The target is a Costars domain-containing protein from Rhizoctonia solani, possibly a single domain of it: MVNTEKEVELLKKEIKRLGEKPPAGQPGIAVVKFGKLVLDERVNNTFEALNNTLRSAKRKGVLTFQGEMLLQGAHNNVDVVLLQDESNEQ

The starting binder is an antibody Fv: VH: QVQLVQSGAEVKKPGSSVKVSCKAFGGSFNLKSTSWVRQAPGQGLEWMGRIVHFYGLANYAQKFQGRVTLIADKSTNTAYMELSSLRSEDTAVYYCAGYFRRGSLVGKHIWGQGTMVTVSS VL: DIQMTQSPSSLSASVGDRVTITCRASQGIDKDLAWYQQKPEKAPKSLIYAADNLESGVPSRFSGSGSGTDFTLTISSLQPEDFATYYCQQYSSSPYTFGGGTKVEIK

Modelled complex:
Amino acid sequence: MVNTEKEVELLKKEIKRLGEKPPAGQPGIAVVKFGKLVLDERVNNTFEALNNTLRSAKRKGVLTFQGEMLLQGAHNNVDVVLLQDESNEQ
Amino acid sequence: QVQLVQSGAEVKKPGSSVKVSCKAFGGSFNLKSTSWVRQAPGQGLEWMGRIVHFYGLANYAQKFQGRVTLIADKSTNTAYMELSSLRSEDTAVYYCAGYFRRGSLVGKHIWGQGTMVTVSS
Amino acid sequence: DIQMTQSPSSLSASVGDRVTITCRASQGIDKDLAWYQQKPEKAPKSLIYAADNLESGVPSRFSGSGSGTDFTLTISSLQPEDFATYYCQQYSSSPYTFGGGTKVEIK
Repeated sequence: MVNTEKEVELLKKEIKRLGEKPPAGQPGIAVVKFGKLVLDERVNNTFEALNNTLRSAKRKGVLTFQGEMLLQGAHNNVDVVLLQDESNEQ
Repeated sequence: QVQLVQSGAEVKKPGSSVKVSCKAFGGSFNLKSTSWVRQAPGQGLEWMGRIVHFYGLANYAQKFQGRVTLIADKSTNTAYMELSSLRSEDTAVYYCAGYFRRGSLVGKHIWGQGTMVTVSS
Repeated sequence: DIQMTQSPSSLSASVGDRVTITCRASQGIDKDLAWYQQKPEKAPKSLIYAADNLESGVPSRFSGSGSGTDFTLTISSLQPEDFATYYCQQYSSSPYTFGGGTKVEIK
């Protein structure tokens, strides 16, 4: 089993790499479409279960997205918004 | 051992469609994504598109957008590539290339043996 | 689209030679680069992923290096079975383009 905390830290890096600055007046450090994360080769190779890592990160307040599950291509236009860039451990 | 086995060679008329299968034999490894690559006689490799199996989400090279459809059938561990409106320029060997993984183990990149598709009058 | 320029397009070398093949991306791709070997009438075989990671079962005489735009595949001591065409491919941005290939022949 891959360490979920390690996967959350890796996910922050990928969202910054693939994402863009939020529009003015919107919260967050970076925003990226769920579909863009899913389709990215590095993301696909890095995360055992991307949707589980996303849900874990949302639960910890690291990022947010609308809805409860990211399981299908129909969710490809859902925004994933990175809220925290600092490690939770230190 | 992980392996990808493709369907047999096809001869097609212009204007028709072809559907190439790519069946995964992975033991305990799961096929996470499949890329499709073609090679015309005497030419280099050309990326056509890729499908992420769990989400059923694909993207395509713009050149093939509207003519190619990628499908993943998780129940049979089989990926499919369908190319429509065939023309003589589509004559090529079509390869599937897959990424297999089991949990946290390092993944494996495996190619199928190729499927020759000949488009002629 | 990111263009991948391989050089040389072909080379002749002797068994035991050190062979170097280069691949240049038209824009930065970090380390999102793979190398493939293809022998005549055979499917490609994956050699290297992430610029410098050897695929399982690939002989240690193969190595990759580079980051950003400039990448190198090296065969430290060429063997008879290494005569093939080698391709690079970027997977940083769709479409995941290939280089034009480098044919390695025995002198």

The site comprises the target's helical residues E7, V38, L39, E41, R42, N44, N45 and T46, and loop residues F47, E48 and Q72. Numbering runs sequentially along each chain. Antibody residues are marked VH or VL, and unmarked ones belong to the target. All structures and binding changes here are predicted, not measured. Each variant is compared with the template, the best design so far.

What does VH Y55Q+L57W do? In CDR-H2, VH Y55 packs against F34, V38 and L71 and hydrogen-bonds to the backbone of N51 and G73, while VH L57 rests on G35, V38, L39 and N76. The calculation strongly disfavors the variant and cannot place it reliably. Glutamine may cover this greasy patch poorly, or tryptophan may crowd it.

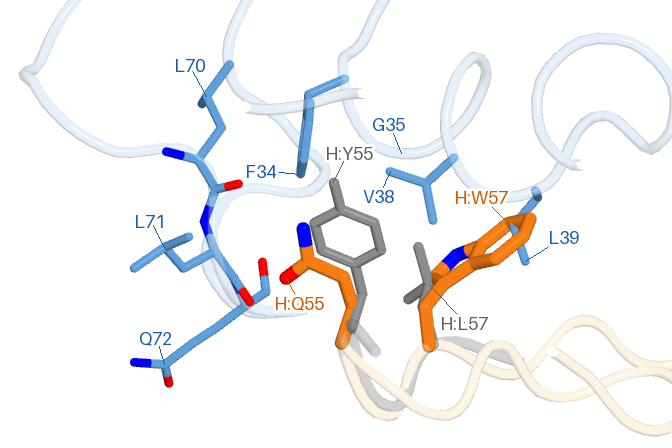
VH Y55Q+L57W near target F34, V38, L39 and L71, with old side chains gray, new ones orange and target residues blue. Each close-up shows one of several predicted models, with close polar atoms joined by dashes; some don't hold up in repeat predictions, and the text doesn't count them.

How about VH S35R+R50Y? VH S35 has no steady contact, whereas VH R50 packs on E41, forms a salt bridge with it and hydrogen-bonds to the L39 backbone. This pair is far inferior by the score, with no dependable pose. Perhaps the relocated positive charge cannot replace the original bridge in this arrangement.

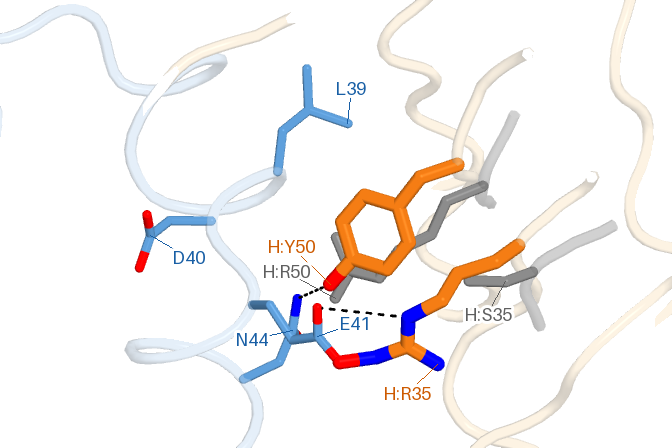
VH S35R+R50Y near target L39, D40, E41 and N44.

What follows from VH Y55F+G103S? The first mutation removes the hydroxyl from the tyrosine lying on F34, V38 and L71; the second replaces a CDR-H3 glycine that grazes E48. The variant is disfavored, and its placement is uncertain. Either the hydroxyl or glycine's flexibility could matter.

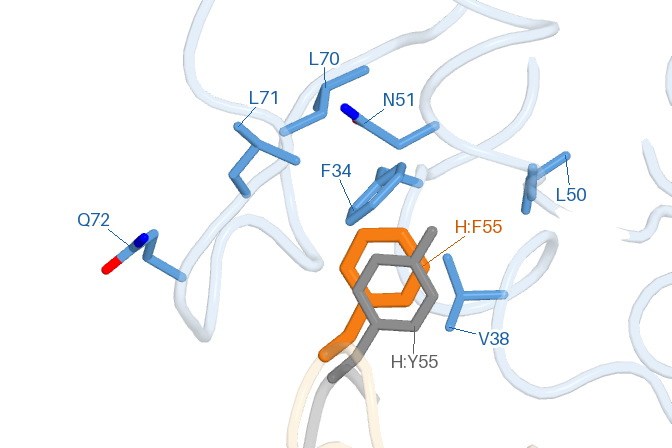
VH Y55F near target F34, V38, N51 and L71.

What happens with VH R50Y+L57N+S104G? VH R50 bridges to E41, VH L57 covers the patch around V38 and L39, and VH S104 only brushes E48. The variant is superior by the score and becomes the template.

The pose shifts. VH Y50 packs on E41 and hydrogen-bonds to its backbone, VH N57 does likewise with L39, and VH G104 still just skims E48. VH K32 trades its bonds to the F47 and E48 backbone for one from its own backbone to N44, and VH S33 leaves N44 for E41. Backbone hydrogen bonds may help offset the lost salt bridge, though no single mutation can be credited.

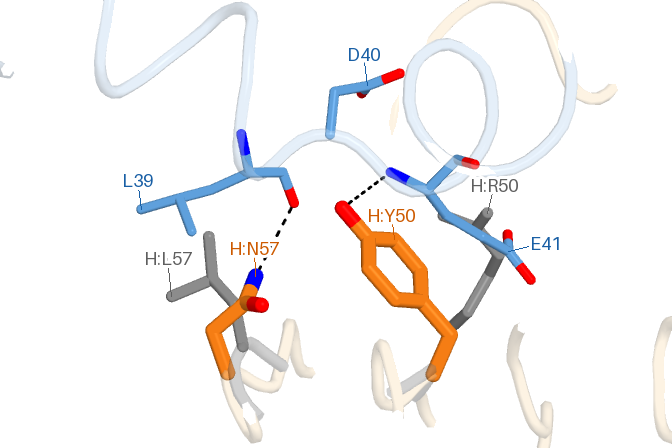
VH R50Y+L57N near target L39, D40 and E41.

Where does VH G103R + VL D30Y+Y96V lead? VH G103 grazes E48, VL D30 now pairs with K13, and VL Y96 lightly touches D40, E41 and R42. The calculation disfavors it heavily and settles on no pose. Losing the charge pair or the ring's bulk may be responsible.

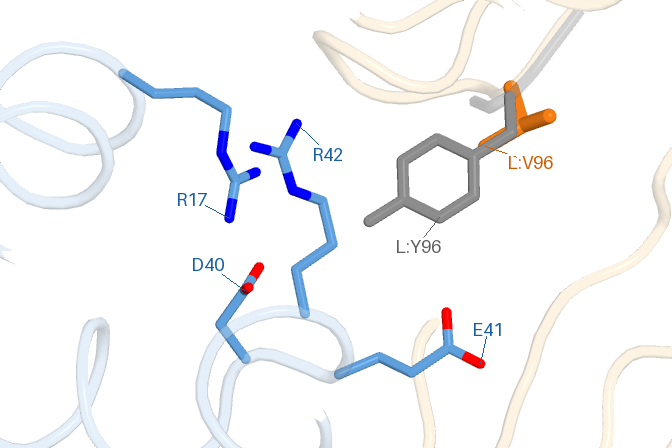
VL Y96V near target R17, D40, E41 and R42.

What of VH S33A+N57G? VH S33 packs on E41 and hydrogen-bonds to it and N45, while VH N57 holds L39. The score marks this as much inferior, and no trustworthy complex emerges. Neither new residue has a side chain that can hydrogen-bond, a likely cost on this polar surface.

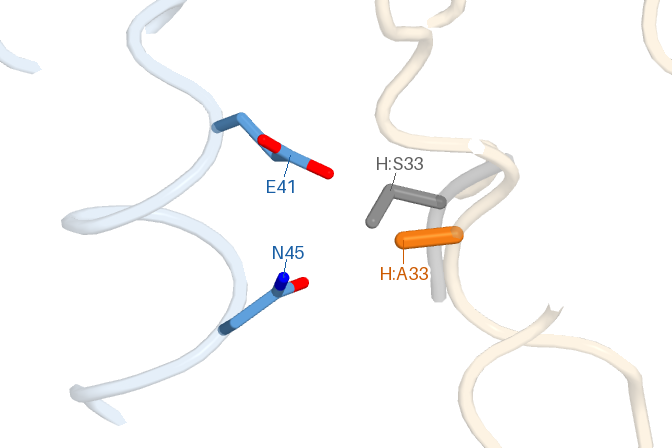
VH S33A near target E41 and N45.

How does VH K32S+Y50N fare? VH K32 bonds to N44 through its backbone, and VH Y50 lies against E41. It is sharply disfavored, with its position unresolved. Serine could keep a backbone bond, so the lost ring is a plausible cause.

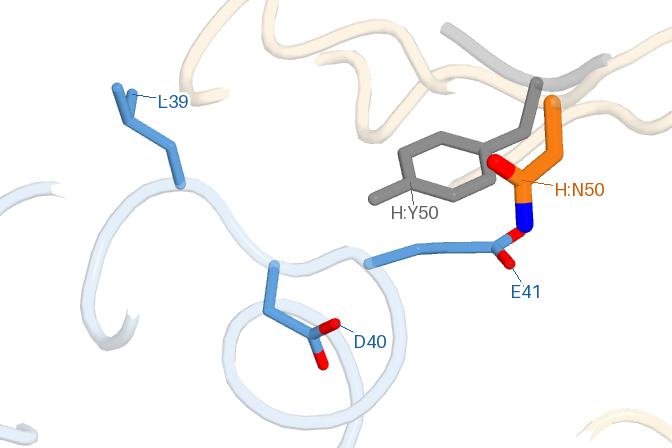
VH Y50N near target L39, D40 and E41.

And VH Y50Q + VL Y96K? The VH tyrosine packs and bonds at E41, and the VL tyrosine skirts D40 through R42. The variant is far inferior by the score and lacks a reliable pose. Flexible polar side chains may enclose E41 less well than rings, even when one brings a complementary charge.

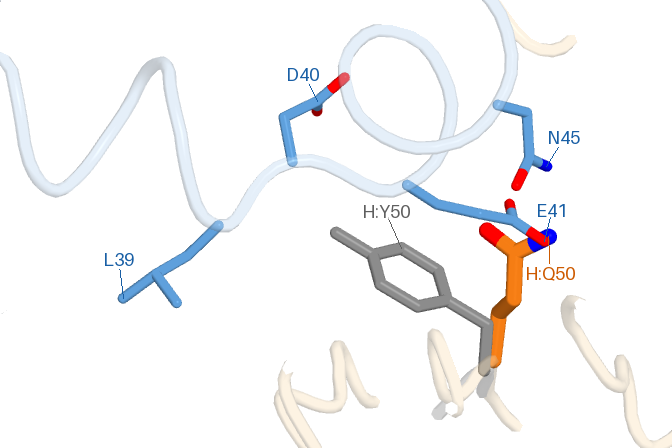
VH Y50Q near target L39, D40, E41 and N45.

What comes of VH Y50R+Y55F+G103S? VH Y50 contacts E41, VH Y55 now packs on V38, L39 and Q72, and VH G103 grazes E48. The calculation strongly disfavors the combination, leaving its placement doubtful. The original arginine may not suit the shifted pose, although the other mutations cloud that reading.

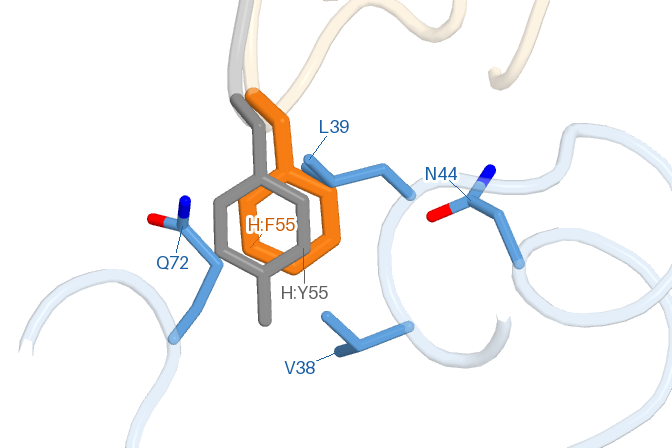
VH Y55F near target V38, L39, N44 and Q72.

What would VH Y55N+G104F change? VH Y55 covers V38, L39 and Q72, while VH G104 hardly reaches E48. By the score it is greatly inferior, with no convincing pose. Asparagine offers less packing surface, and phenylalanine may strain or crowd the loop.

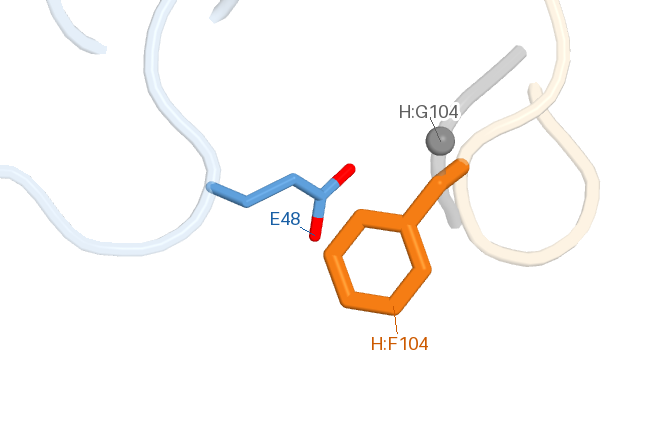
VH G104F near target E48.

How does VH Y55D + VL D32Y compare? VH Y55 sits on V38, L39 and Q72, and VL D32 forms salt bridges with K13 and R42. It is heavily disfavored and cannot be positioned with confidence. Adding charge at a hydrophobic patch while removing it from a basic one probably suits neither.

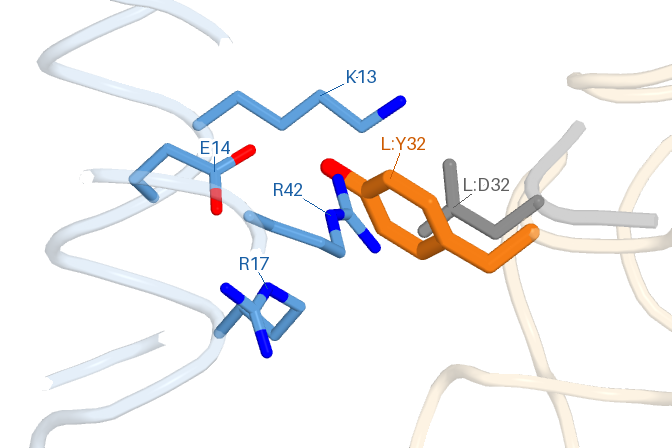
VL D32Y near target K13, E14, R17 and R42.

What about VH V52Y+Y55I + VL S92Q? VH V52 packs on E41 and N44, VH Y55 on V38, L39 and Q72, and the VL S92 backbone bonds to R17. The variant is much inferior by the score, its pose undetermined. Tyrosine may overfill the valine's space, and isoleucine may fit differently from a flat ring.

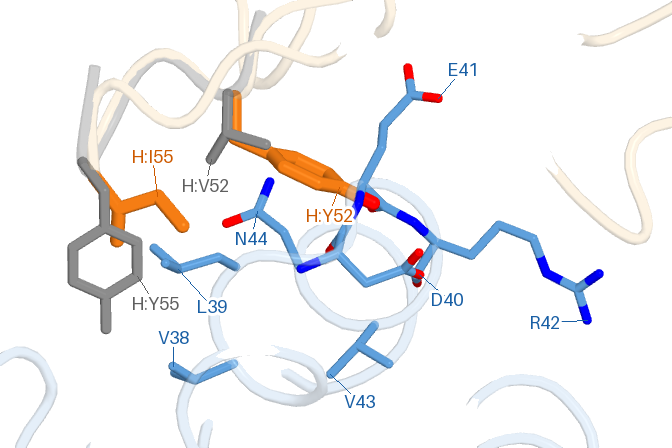
VH V52Y+Y55I near target V38, L39, E41 and N44.

What does VL S92T+Y96H bring? VL S92 has its backbone bond to R17, and VL Y96 brushes D40 through R42. The calculation disfavors it by a wide margin. The antibody adopts a different pose at the target's N-terminus: VL H96 packs on V2 and N3 and hydrogen-bonds to N3 and the M1 backbone, while VL T92 skims N3 through E5. These contacts seem a poor substitute for the previous interface.

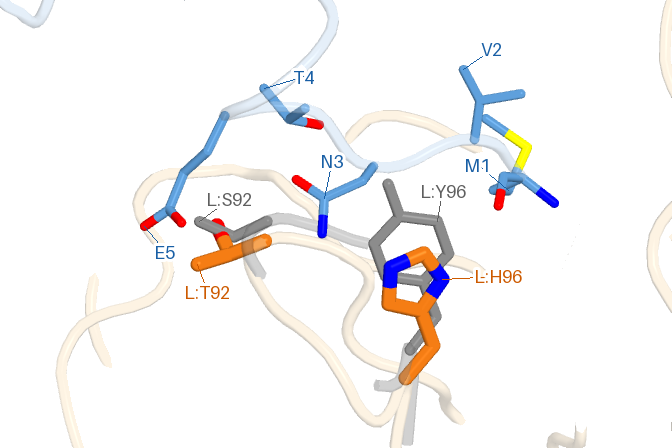
VL S92T+Y96H near target M1, V2, N3, T4 and E5.

How do things go with VH V52G+G103A? VH V52 fits against E41 and N44, and VH G103 grazes E48. The result is far inferior by the score, with no settled pose. Removing the valine side chain may leave a cavity.

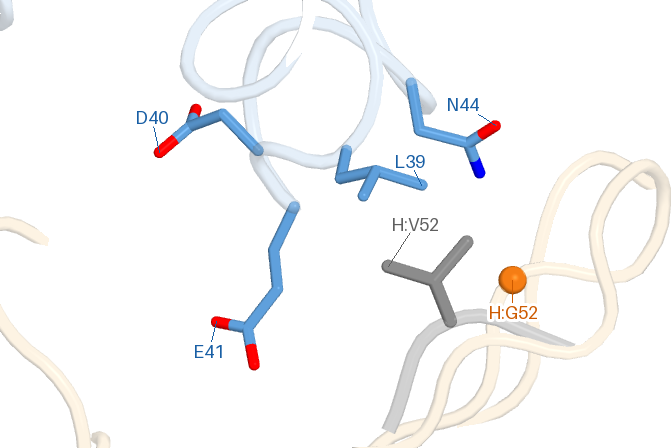
VH V52G near target L39, D40, E41 and N44.

What results from VH S35R+H109Y? VH S35 now just reaches E41, and VH H109 has no steady contact. The calculation favors this variant, making it the template.

VH R35 forms a salt bridge with E41, and VH Y109 hydrogen-bonds to E41 and N45. VH S33 lets go of E41, and VL S92 of R17. Longer side chains apparently give the glutamate better partners. VH R35 and Y50 were disfavored together earlier, so their value seems to depend on the surrounding residues and pose.

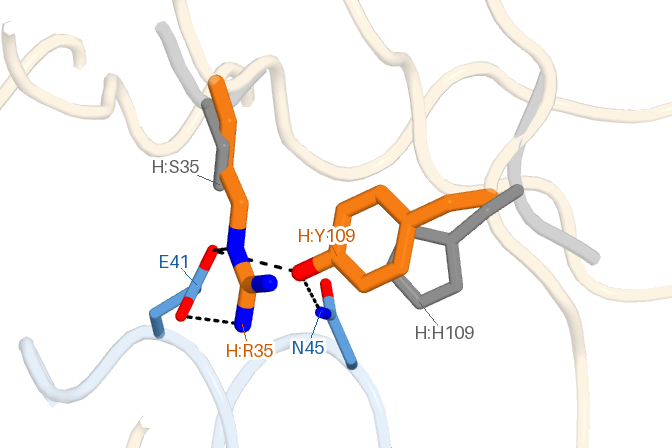
VH S35R+H109Y near target E41 and N45.

What is the effect of VH Y55H+R101T+Y109M? VH Y55 packs on V38, L39 and Q72, VH R101 bridges to E48, and VH Y109 bonds to E41 and N45. It is markedly inferior by the score, and no firm pose appears. Threonine cannot keep the salt bridge, nor methionine the hydroxyl's bonds, which probably contributes.

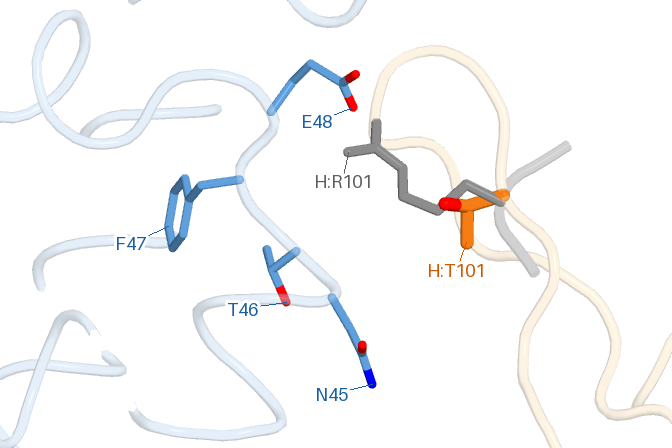
VH R101T near target N45, T46, F47 and E48.

How does VH N30I+G103S turn out? Neither old residue steadily touches the target in this template. The variant is favored by the calculation and becomes the template.

VH S103 hydrogen-bonds to E48, VH Y55 extends its packing to N44, and VH K32 now reaches the N44 backbone instead of using its own. VH I30 makes no steady contact, so any contribution is unexplained. The serine's bond may help, but it was not tested alone. Its earlier, disfavored appearances both included VH Y55F and different templates.

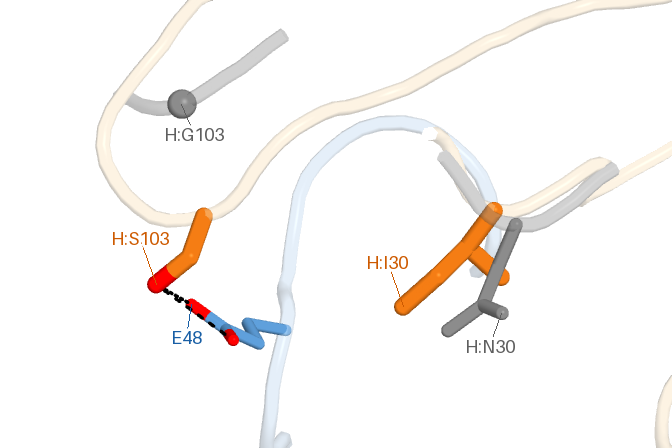
VH N30I+G103S with target E48.

That variant is the best overall, far superior to the start by the score and with a confidently predicted interface. It carries VH N30I+S35R+R50Y+L57N+G103S+S104G+H109Y, with VL unchanged: VH: QVQLVQSGAEVKKPGSSVKVSCKAFGGSFILKSTRWVRQAPGQGLEWMGYIVHFYGNANYAQKFQGRVTLIADKSTNTAYMELSSLRSEDTAVYYCAGYFRRSGLVGKYIWGQGTMVTVSS VL: DIQMTQSPSSLSASVGDRVTITCRASQGIDKDLAWYQQKPEKAPKSLIYAADNLESGVPSRFSGSGSGTDFTLTISSLQPEDFATYYCQQYSSSPYTFGGGTKVEIK

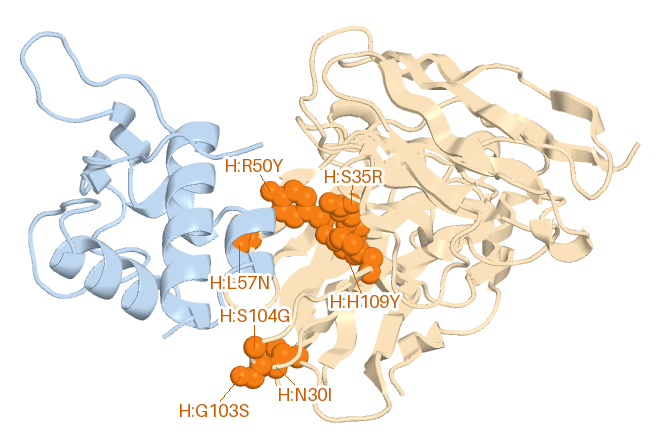
The final complex, with the target pale blue, the binder pale orange and side chains differing from the start as orange spheres.

The predictions favor surrounding target E41 with a positive charge at VH R35, hydroxyls at VH Y109 and VL Y96, and packing from VH Y50 and the compact VH V52. The V38 and L39 patch appears to want tyrosine at VH 55, with VH N57 bonding to the L39 backbone. The stretch from N44 to E48 suits hydrogen-bond donors: VH K32, S33, R101 and S103, with VH Y99 packing on N45. Target R42 takes an acidic partner, VL D32, alongside the ring of VL Y91.

The calculations argue against stripping these polar groups, greatly resizing VH V52, or replacing VH Y50, VH Y55 or VL Y96. Every variant that replaced one of those tyrosines was disfavored, though always with other mutations present, so these preferences apply most securely to the residues in combination.